# Side-chain changes in a minibinder against uroporphyrin-III C-methyltransferase

The target was uroporphyrin-III C-methyltransferase from Lactobacillales.

Target sequence: MPQIKLIRAYDQAAVKRASGYKILVDRLWPRGLAKADLPYQWWLKELAPSSELRKWFNHQDERYPEFKQRYLAEIAANPLSAAVLDFISLCLQSEDVILIYGAKNEQHNQAVVLKAWLEQKLE

Starting binder sequence: MKKEFRKRLKRLTRMIAALPPSDPNRSKLINILLYFLEFAHEFGKMDKKTYKKTARKMLKHAKESYKADPENREELRKMIERLEKILKSN

Modelled complex:
């Protein structure tokens, strides 16, 4: 059964080996990676956290619970969210969906929040 | 599979048609529909007739937004080129 998976952009071997539809979910391009080195099909900047929220979070783990709440609110208010959800649900009928993200903290980042939101909406 | 895909494509098409051409979200929804279309075509989820018919409709919408939404004009130009390539392909 196809699943939503998270792979860090800098784990290039894992990104290349992964089978599925690959979506970069960062607002900014991952530092130090050439576009030719990251096999993505869609750079979904429009659903990434706002610049304000990203700068406020500033990788501070103690802020993650509030970051999660604020990012979920941004997703809920985003008029594109329903169309993105429809696309991902169609992909998942036959393909894994790979969310690619740049953050070092693999447990406390926006890709984790987005994956959980997608899974809740698709249950 | 093909029936469910067409259903969701119709819904997205209606969302785009309901927005004024000047709405910046219209261009972004057209771009999402292009990802739908290219995915469905590549993986055999859509017949060629429906693929080209949808591309033709989206080309019309993209050109309307191109005239009315100067902020997204470069992105819309790229979308128009992609749609025209689809219509020229066999």

All structures and binding outcomes described here were predicted by computation, and none was measured in an experiment.

## Step 1: I32W

Ile32, in the binder's second helix, lay against the target's Trp42, Leu80 and Ala83 and was changed to tryptophan. In simulations of the complex, the I32W variant was predicted to bind far less favorably than the starting design and was dropped. No reliable binding arrangement emerged, suggesting that the broad indole ring did not fit where isoleucine had.

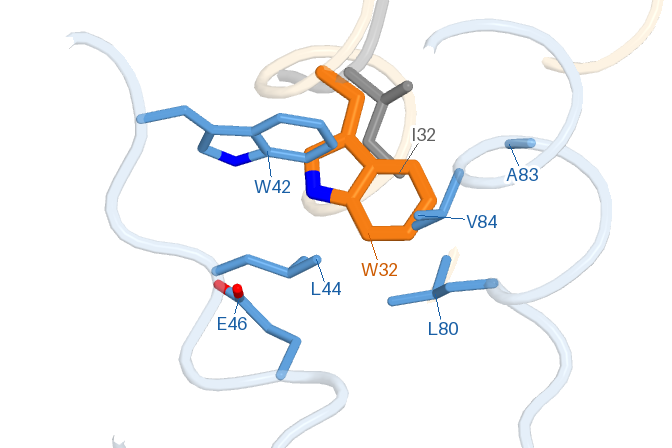
I32W, with the old side chain in gray, the new one in orange and target residues, including Trp42, Leu80 and Ala83, in blue. Each close-up shows one of several predicted models, with close polar atoms joined by dashes; the text counts only contacts that most of the models share.

## Step 2: I32Y

Tyrosine next replaced the binder's Ile32 among the same three target residues. I32Y likely disfavored complex formation strongly, and the starting design was retained. The variant could not be placed on the target with confidence. A rigid ring with a polar tip may have been a poor match for this nonpolar site.

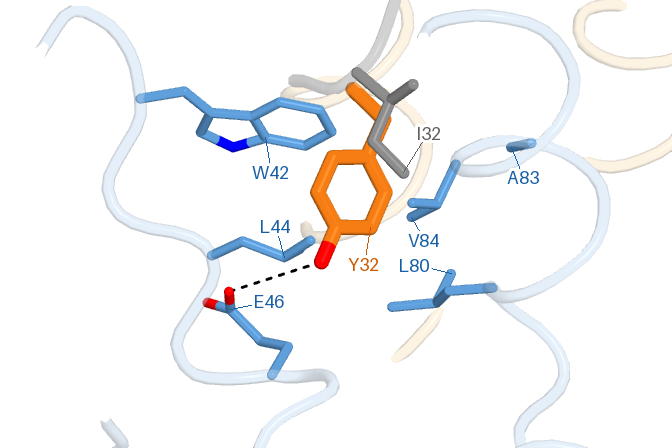
I32Y beside target residues Trp42, Leu80 and Ala83.

## Step 3: F5K, K28G and F36Y

Three binder residues changed together. Phe5 in the first helix, which touched target Leu90, became lysine. In the second helix, Lys28, against target Glu46 and Leu80, became glycine, and Phe36, against target Asp86, Phe87 and Leu90, became tyrosine. The variant's predicted affinity sank below that of the starting design, and it was set aside.

The binder shifted on the target. Its Lys5 found no lasting partner, Gly28 only grazed target Trp42, and Tyr36 kept just target Leu90. New contacts, including a hydrogen bond from binder Asn31 to target Tyr21, apparently did not repay the lost packing, though no single mutation could be blamed.

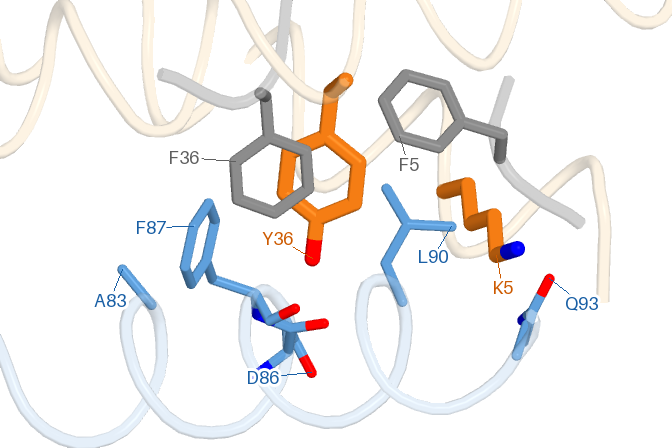
F36Y and F5K with target residues Asp86, Phe87, Leu90 and Gln93.

## Step 4: F39Q

Glutamine replaced the binder's Phe39, a second-helix residue that met target Tyr21, Phe87, Cys91 and Glu95. In simulations, the F39Q variant was predicted to bind about as favorably as the starting design, which stayed in place. Gln39 kept the two aromatic partners and formed a hydrogen bond to target Glu95, so a polar contact may have offset the loss of the ring.

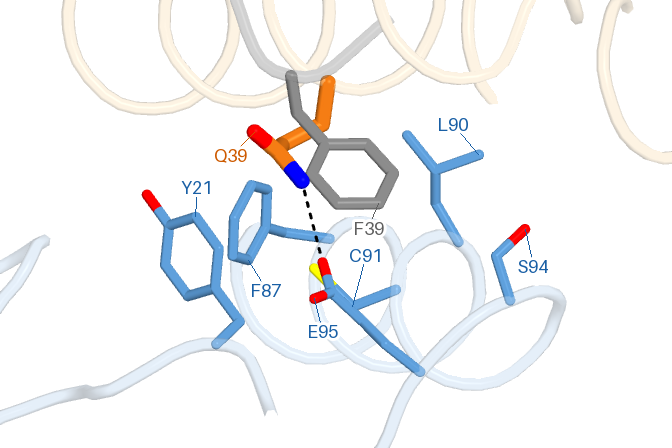
F39Q among target residues Tyr21, Phe87, Cys91 and Glu95.

## Step 5: I32F

The binder's Ile32, seated against target Trp42, Leu80 and Ala83, became phenylalanine. I32F was predicted to hinder complex formation severely and was discarded. The modelled complex was unreliable. Since phenylalanine has no polar group, the trouble with rings here was more plausibly shape than polarity.

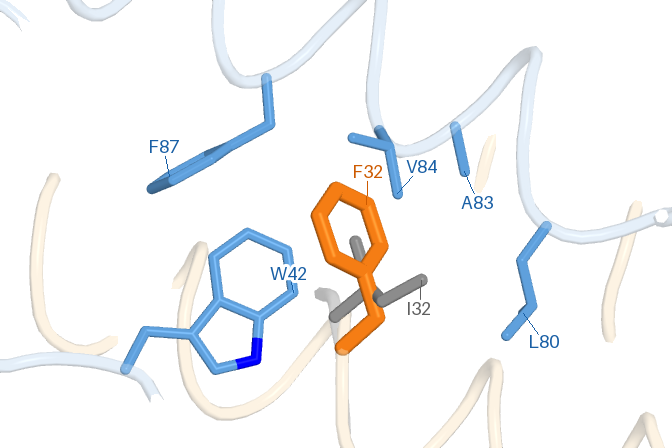
I32F with target residues Trp42, Leu80, Ala83 and Phe87.

## Step 6: N25I, Y35R and F39M

Along the binder's second helix, Asn25, touching target Pro79, became isoleucine; Tyr35, on target Trp42 and Phe87, became arginine; and Phe39, beside target Tyr21, Phe87, Cys91 and Glu95, became methionine. The variant's computed affinity rose above that of the starting design, making it the best design so far.

Ile25 stayed on target Pro79, a natural partner for a nonpolar side chain. Arg35 retained both aromatic neighbors and added hydrogen bonds to target Tyr21 and the backbone of target Gln41. Flexible Met39 settled against target Tyr21, Phe87, Leu90 and Cys91, while binder Lys28 gained a salt bridge to target Glu46. Any of these could have contributed, and all three mutations were carried forward.

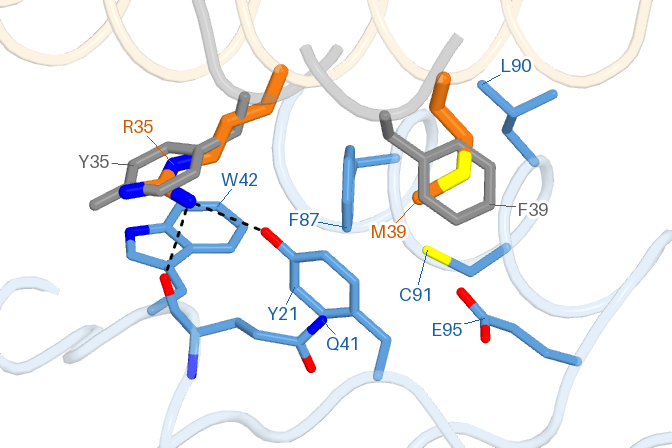
F39M and Y35R with target residues Tyr21, Gln41, Trp42, Phe87 and Leu90.

## Step 7: I32M, F43N and K45S

The binder's Ile32, against target Trp42, Leu80 and Ala83, became methionine. Its Phe43, farther along the helix on target Ser94, became asparagine, and its loop residue Lys45, just reaching target Leu90 and Gln93, became serine. In simulations, this variant was predicted to bind far less favorably than the best design so far and was dropped. With no dependable structure, the three effects could not be separated at this step.

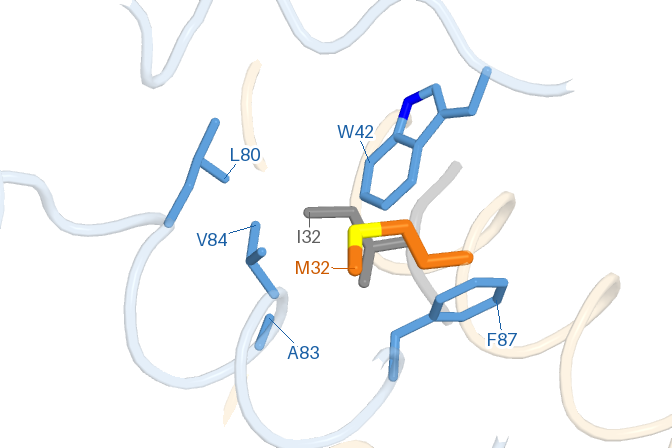
I32M near target residues Trp42, Leu80 and Ala83.

## Step 8: R11Y

Arg11, in the binder's first helix, formed a salt bridge with target Asp86 and was changed to tyrosine. R11Y likely left complex formation about the same and was not adopted. Tyr11 made no persistent contact, and the hydrogen bonds from binder Arg8 to target Ser89 and binder Arg35 to target Tyr21 disappeared. The salt bridge may have been dispensable because Arg8 also paired with Asp86.

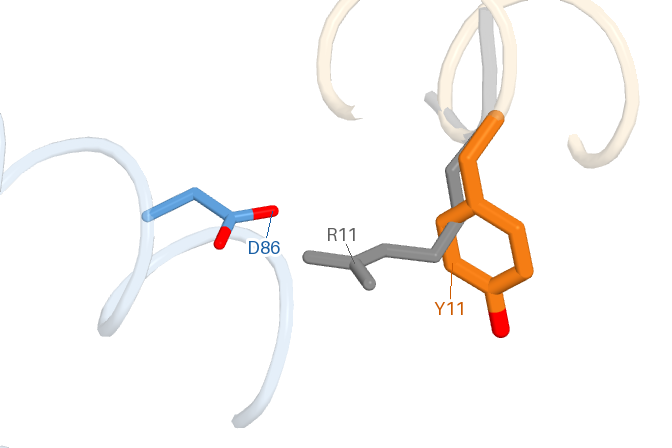
R11Y beside target Asp86.

## Step 9: I25Y, R35F and F43H

In the binder's second helix, tyrosine replaced Ile25, on target Pro79, and histidine replaced Phe43, on target Ser94. Phenylalanine replaced Arg35, which engaged target Tyr21, Gln41, Trp42 and Phe87. The variant's predicted affinity fell far below that of the best design so far, and none of the mutations was kept.

Tyr25 reached target Leu80 as well as Pro79. Phe35 preserved the aromatic packing without arginine's hydrogen bonds, and His43 only skimmed target Ser94 and Glu95. Bulk at binder position 25 or the lost contacts could have been responsible.

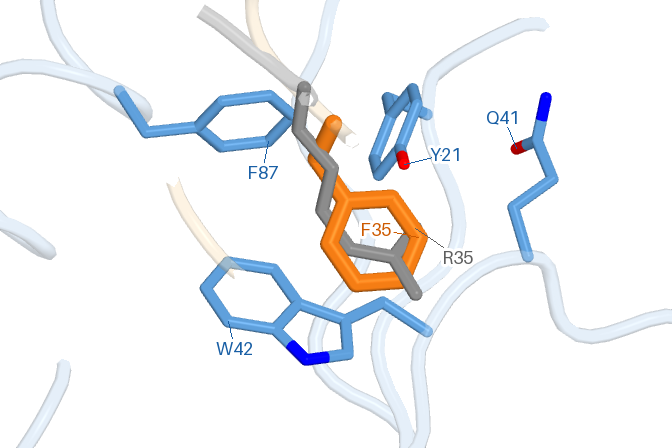
R35F with target residues Tyr21, Gln41, Trp42 and Phe87.

## Step 10: M1L, M15Y and I25F

The binder's terminal Met1, resting on target Gln93, became leucine. Its first-helix Met15, in faint contact with target Pro79, became tyrosine, and its Ile25, against that same proline, became phenylalanine. Modelled binding was far less favorable than for the best design so far, which was retained.

Leu1 and Tyr15 merely brushed their respective partners, while Phe25 spread over target Pro79 and Leu80. Target Tyr21 lost its contacts with binder Arg35 and Met39. As in step 9, a ring at position 25 was a suspect, though it had not come alone.

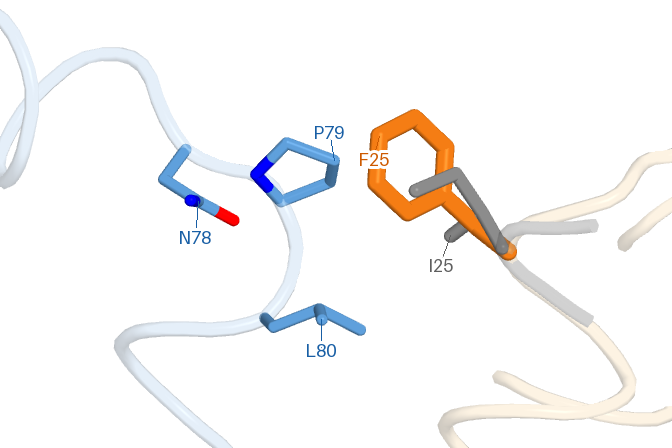
I25F near target residues Asn78, Pro79 and Leu80.

## Step 11: L29E

Leu29, in the binder's second helix, leaned on target Leu80 and was changed to glutamate. L29E likely disfavored complex formation by a wide margin and was discarded. No trustworthy placement was found. Pressing a carboxylate against leucine would strip away its water without supplying a polar partner, which may explain the result.

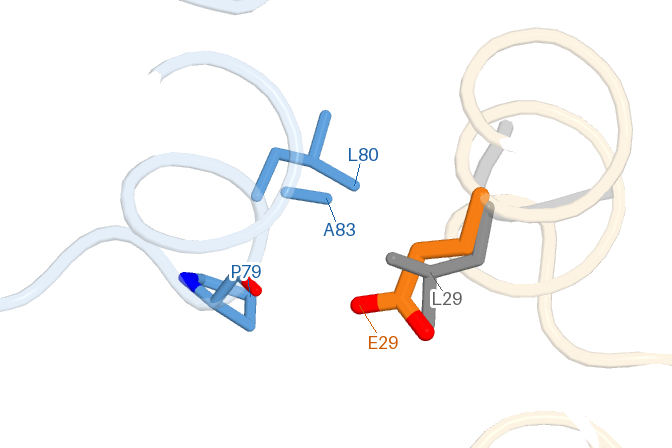
L29E laid onto the earlier design's pose, with target residues Pro79, Leu80 and Ala83.

## Step 12: I25F

The binder's Ile25, on target Pro79, became phenylalanine with no accompanying mutation. The I25F variant's modelled affinity sank far below that of the best design so far, so isoleucine stayed.

Phe25 again touched target Pro79 and Leu80, and binder Arg35 again lost its hydrogen bond to target Tyr21. This mutation alone was thus enough for a large loss like that in step 10. The ring may have disturbed the seating of the helix, although the contacts did not explain so large an effect.

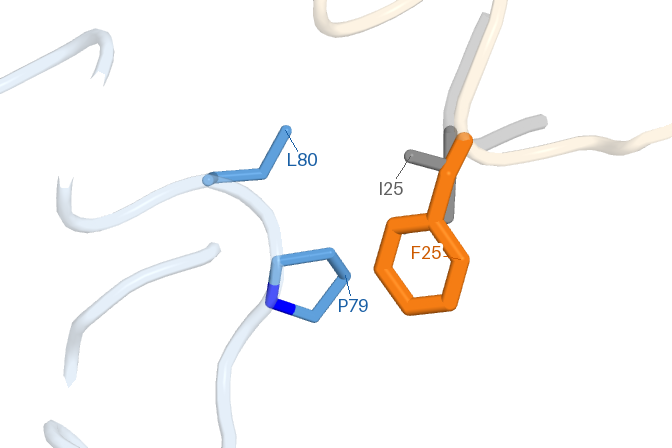
I25F beside target residues Pro79 and Leu80.

## Step 13: I32M

Methionine replaced the binder's Ile32, against target Trp42, Leu80 and Ala83, this time as a single mutation. In simulations, the I32M variant was predicted to bind far less favorably than the best design so far and was dropped. Its position on the target was uncertain, and the mutation could by itself account for step 7. Even a flexible nonpolar chain failed to substitute, suggesting a need for isoleucine's compact, branched shape.

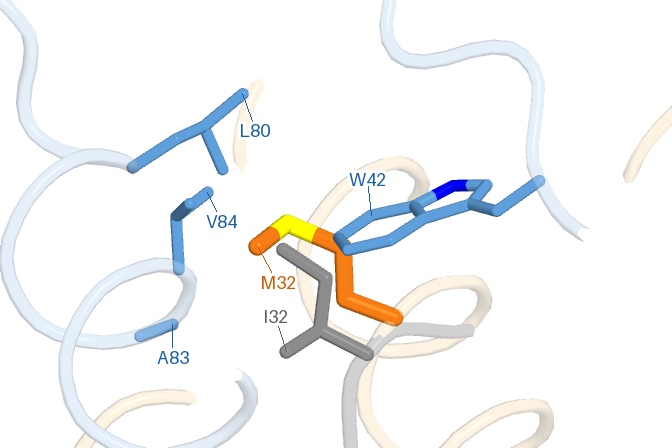
I32M among target residues Trp42, Leu80, Ala83 and Val84.

## Step 14: R8W

Tryptophan replaced Arg8 of the binder's first helix, which had a salt bridge to target Asp86 and a hydrogen bond to target Ser89. R8W was predicted to disfavor complex formation strongly and was not kept. No well-defined complex resulted. The lost charge pairing, the added bulk or both may have been the cause.

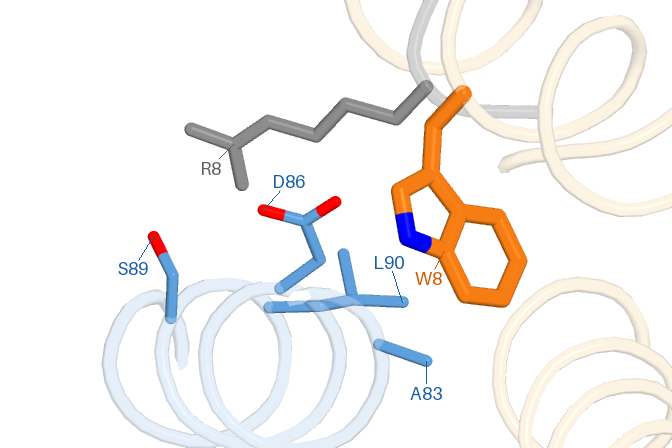
R8W with target residues Ala83, Asp86, Ser89 and Leu90.

## Step 15: F43Y

The binder's Phe43, lying against target Ser94, gained a hydroxyl group to become tyrosine. The F43Y variant's predicted affinity rose above that of the best design so far, and the mutation was carried forward.

Tyr43 contacted target Leu90, Cys91, Ser94 and Glu95 and formed a hydrogen bond to the glutamate. Binder Ala40 gained contact with target Leu90 as binder Met39 lost it. The broader packing and new hydrogen bond seemed to outweigh the loss of the bond between binder Arg35 and target Tyr21.

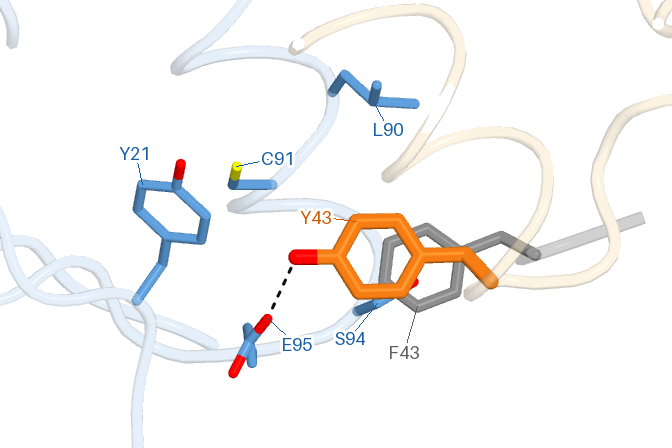
F43Y among target residues Leu90, Cys91, Ser94 and Glu95.

## Step 16: F5N

Phe5, in the binder's first helix, rested on target Leu90 and was changed to asparagine. In simulations, the F5N variant was predicted to bind more favorably than the best design so far and took its place. Asn5 formed a hydrogen bond to target Gln93, and binder Arg8 gained packing against target Ser89. With other binder residues already covering Leu90, pairing two amides was perhaps worth more than another nonpolar contact.

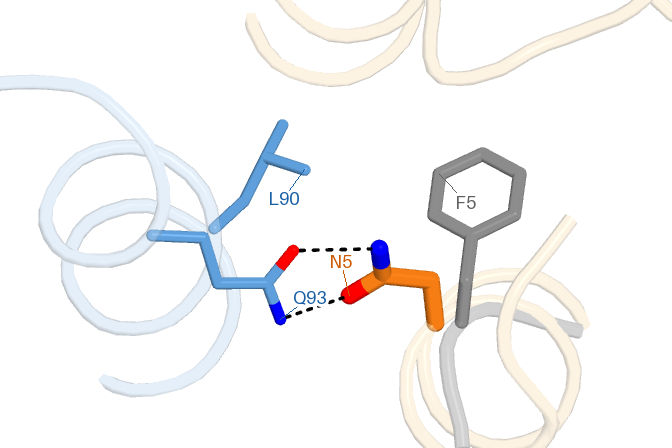
F5N beside target residues Leu90 and Gln93.

## Step 17: Y43H

Histidine replaced the binder's Tyr43, which touched target Leu90, Cys91 and Ser94 and was hydrogen-bonded to target Glu95. Y43H likely left complex formation essentially unaffected, and tyrosine was retained.

His43 kept the serine contact and the hydrogen bond, which it had not made in step 9. Binder Met39 took up target Leu90 and Cys91, and binder Arg35 regained its bond to target Tyr21. A smaller ring apparently sufficed when it reached Glu95 and its neighbors supplied the packing.

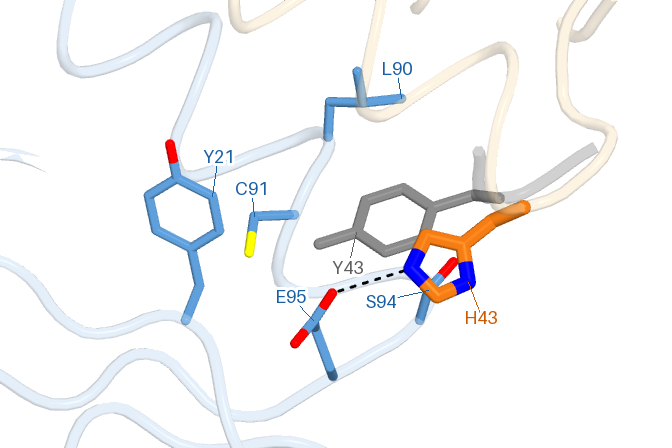
Y43H with target residues Leu90, Cys91, Ser94 and Glu95.

## Step 18: K2L

Lys2, in the binder's opening loop, made only glancing contact with target Gln93 and became leucine. The K2L variant's expected affinity stayed level with that of the best design so far, and it was not adopted. Leu2 was just as peripheral, which probably explained why its chemistry mattered little.

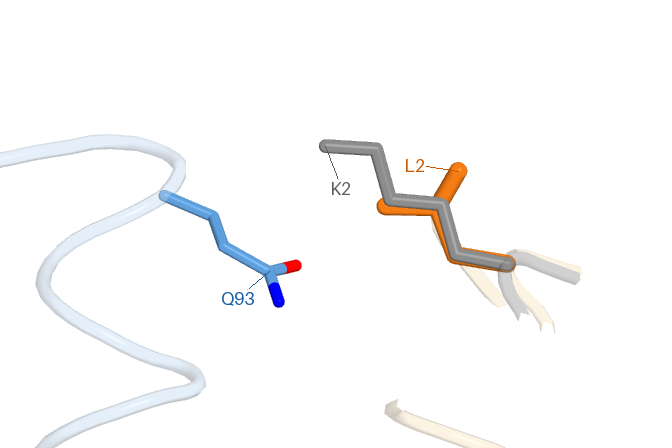
K2L near target Gln93.

## Step 19: R35L

Leucine replaced the binder's Arg35, which lay across target Trp42 and Phe87 and bonded to the backbone of target Gln41. In simulations, the R35L variant was predicted to bind about as favorably as the best design so far, and arginine remained. Leu35 kept both aromatic contacts without the hydrogen bond, suggesting that packing was this position's main contribution.

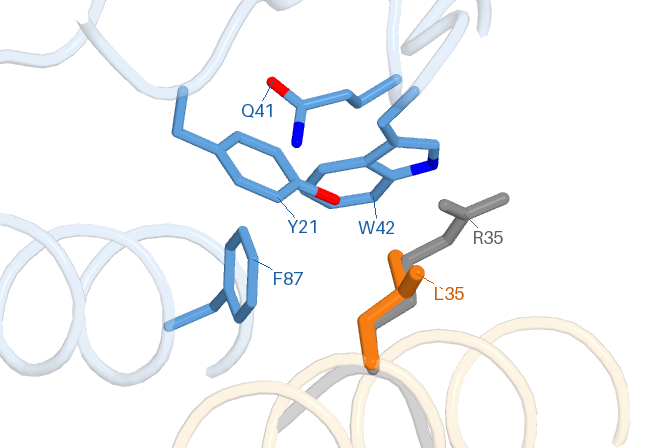
R35L with target residues Tyr21, Gln41, Trp42 and Phe87.

## What the predictions favored

The best design overall came from step 16 and carried F5N, N25I, Y35R, F39M and F43Y. It was predicted to bind far more favorably than the starting design, through a confidently modelled interface.

Final binder sequence: MKKENRKRLKRLTRMIAALPPSDPIRSKLINILLRFLEMAHEYGKMDKKTYKKTARKMLKHAKESYKADPENREELRKMIERLEKILKSN

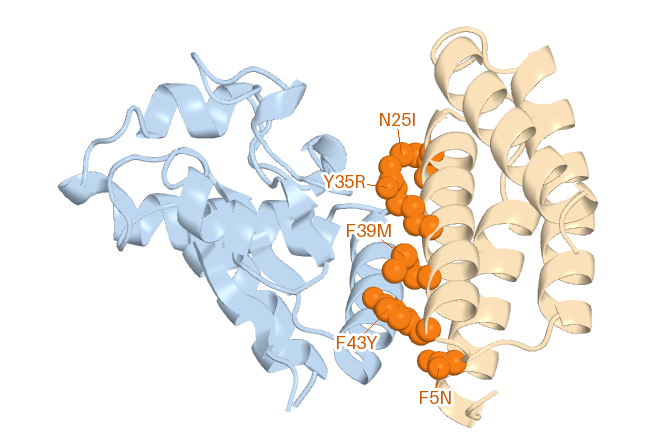
The whole final complex, with the target in pale blue, the binder in pale orange and side chains that differ from the start as orange spheres.

The predictions favored a closely fitted nonpolar face on the binder's second helix, with Ile25 on target Pro79, Leu29 on target Leu80, and Ile32 among target Trp42, Leu80 and Ala83. Binder Phe36 extended this face over target Phe87 and Leu90, although it was never varied alone. Binder positions 35 and 39 were more tolerant, with every accepted side chain still touching the target's aromatic rings: arginine or leucine served at 35, and phenylalanine, glutamine or methionine at 39.

Around that face, the predictions favored polar partners: binder Asn5 for target Gln93, binder Arg8 for target Asp86, and a tyrosine or histidine at binder position 43 able to hydrogen-bond to target Glu95. The mutations tried at binder positions 2 and 11 mattered little. The binder changes that the predictions argued against were an aromatic ring at 25, a negative charge at 29, tryptophan at 8, and either a ring or methionine in place of Ile32.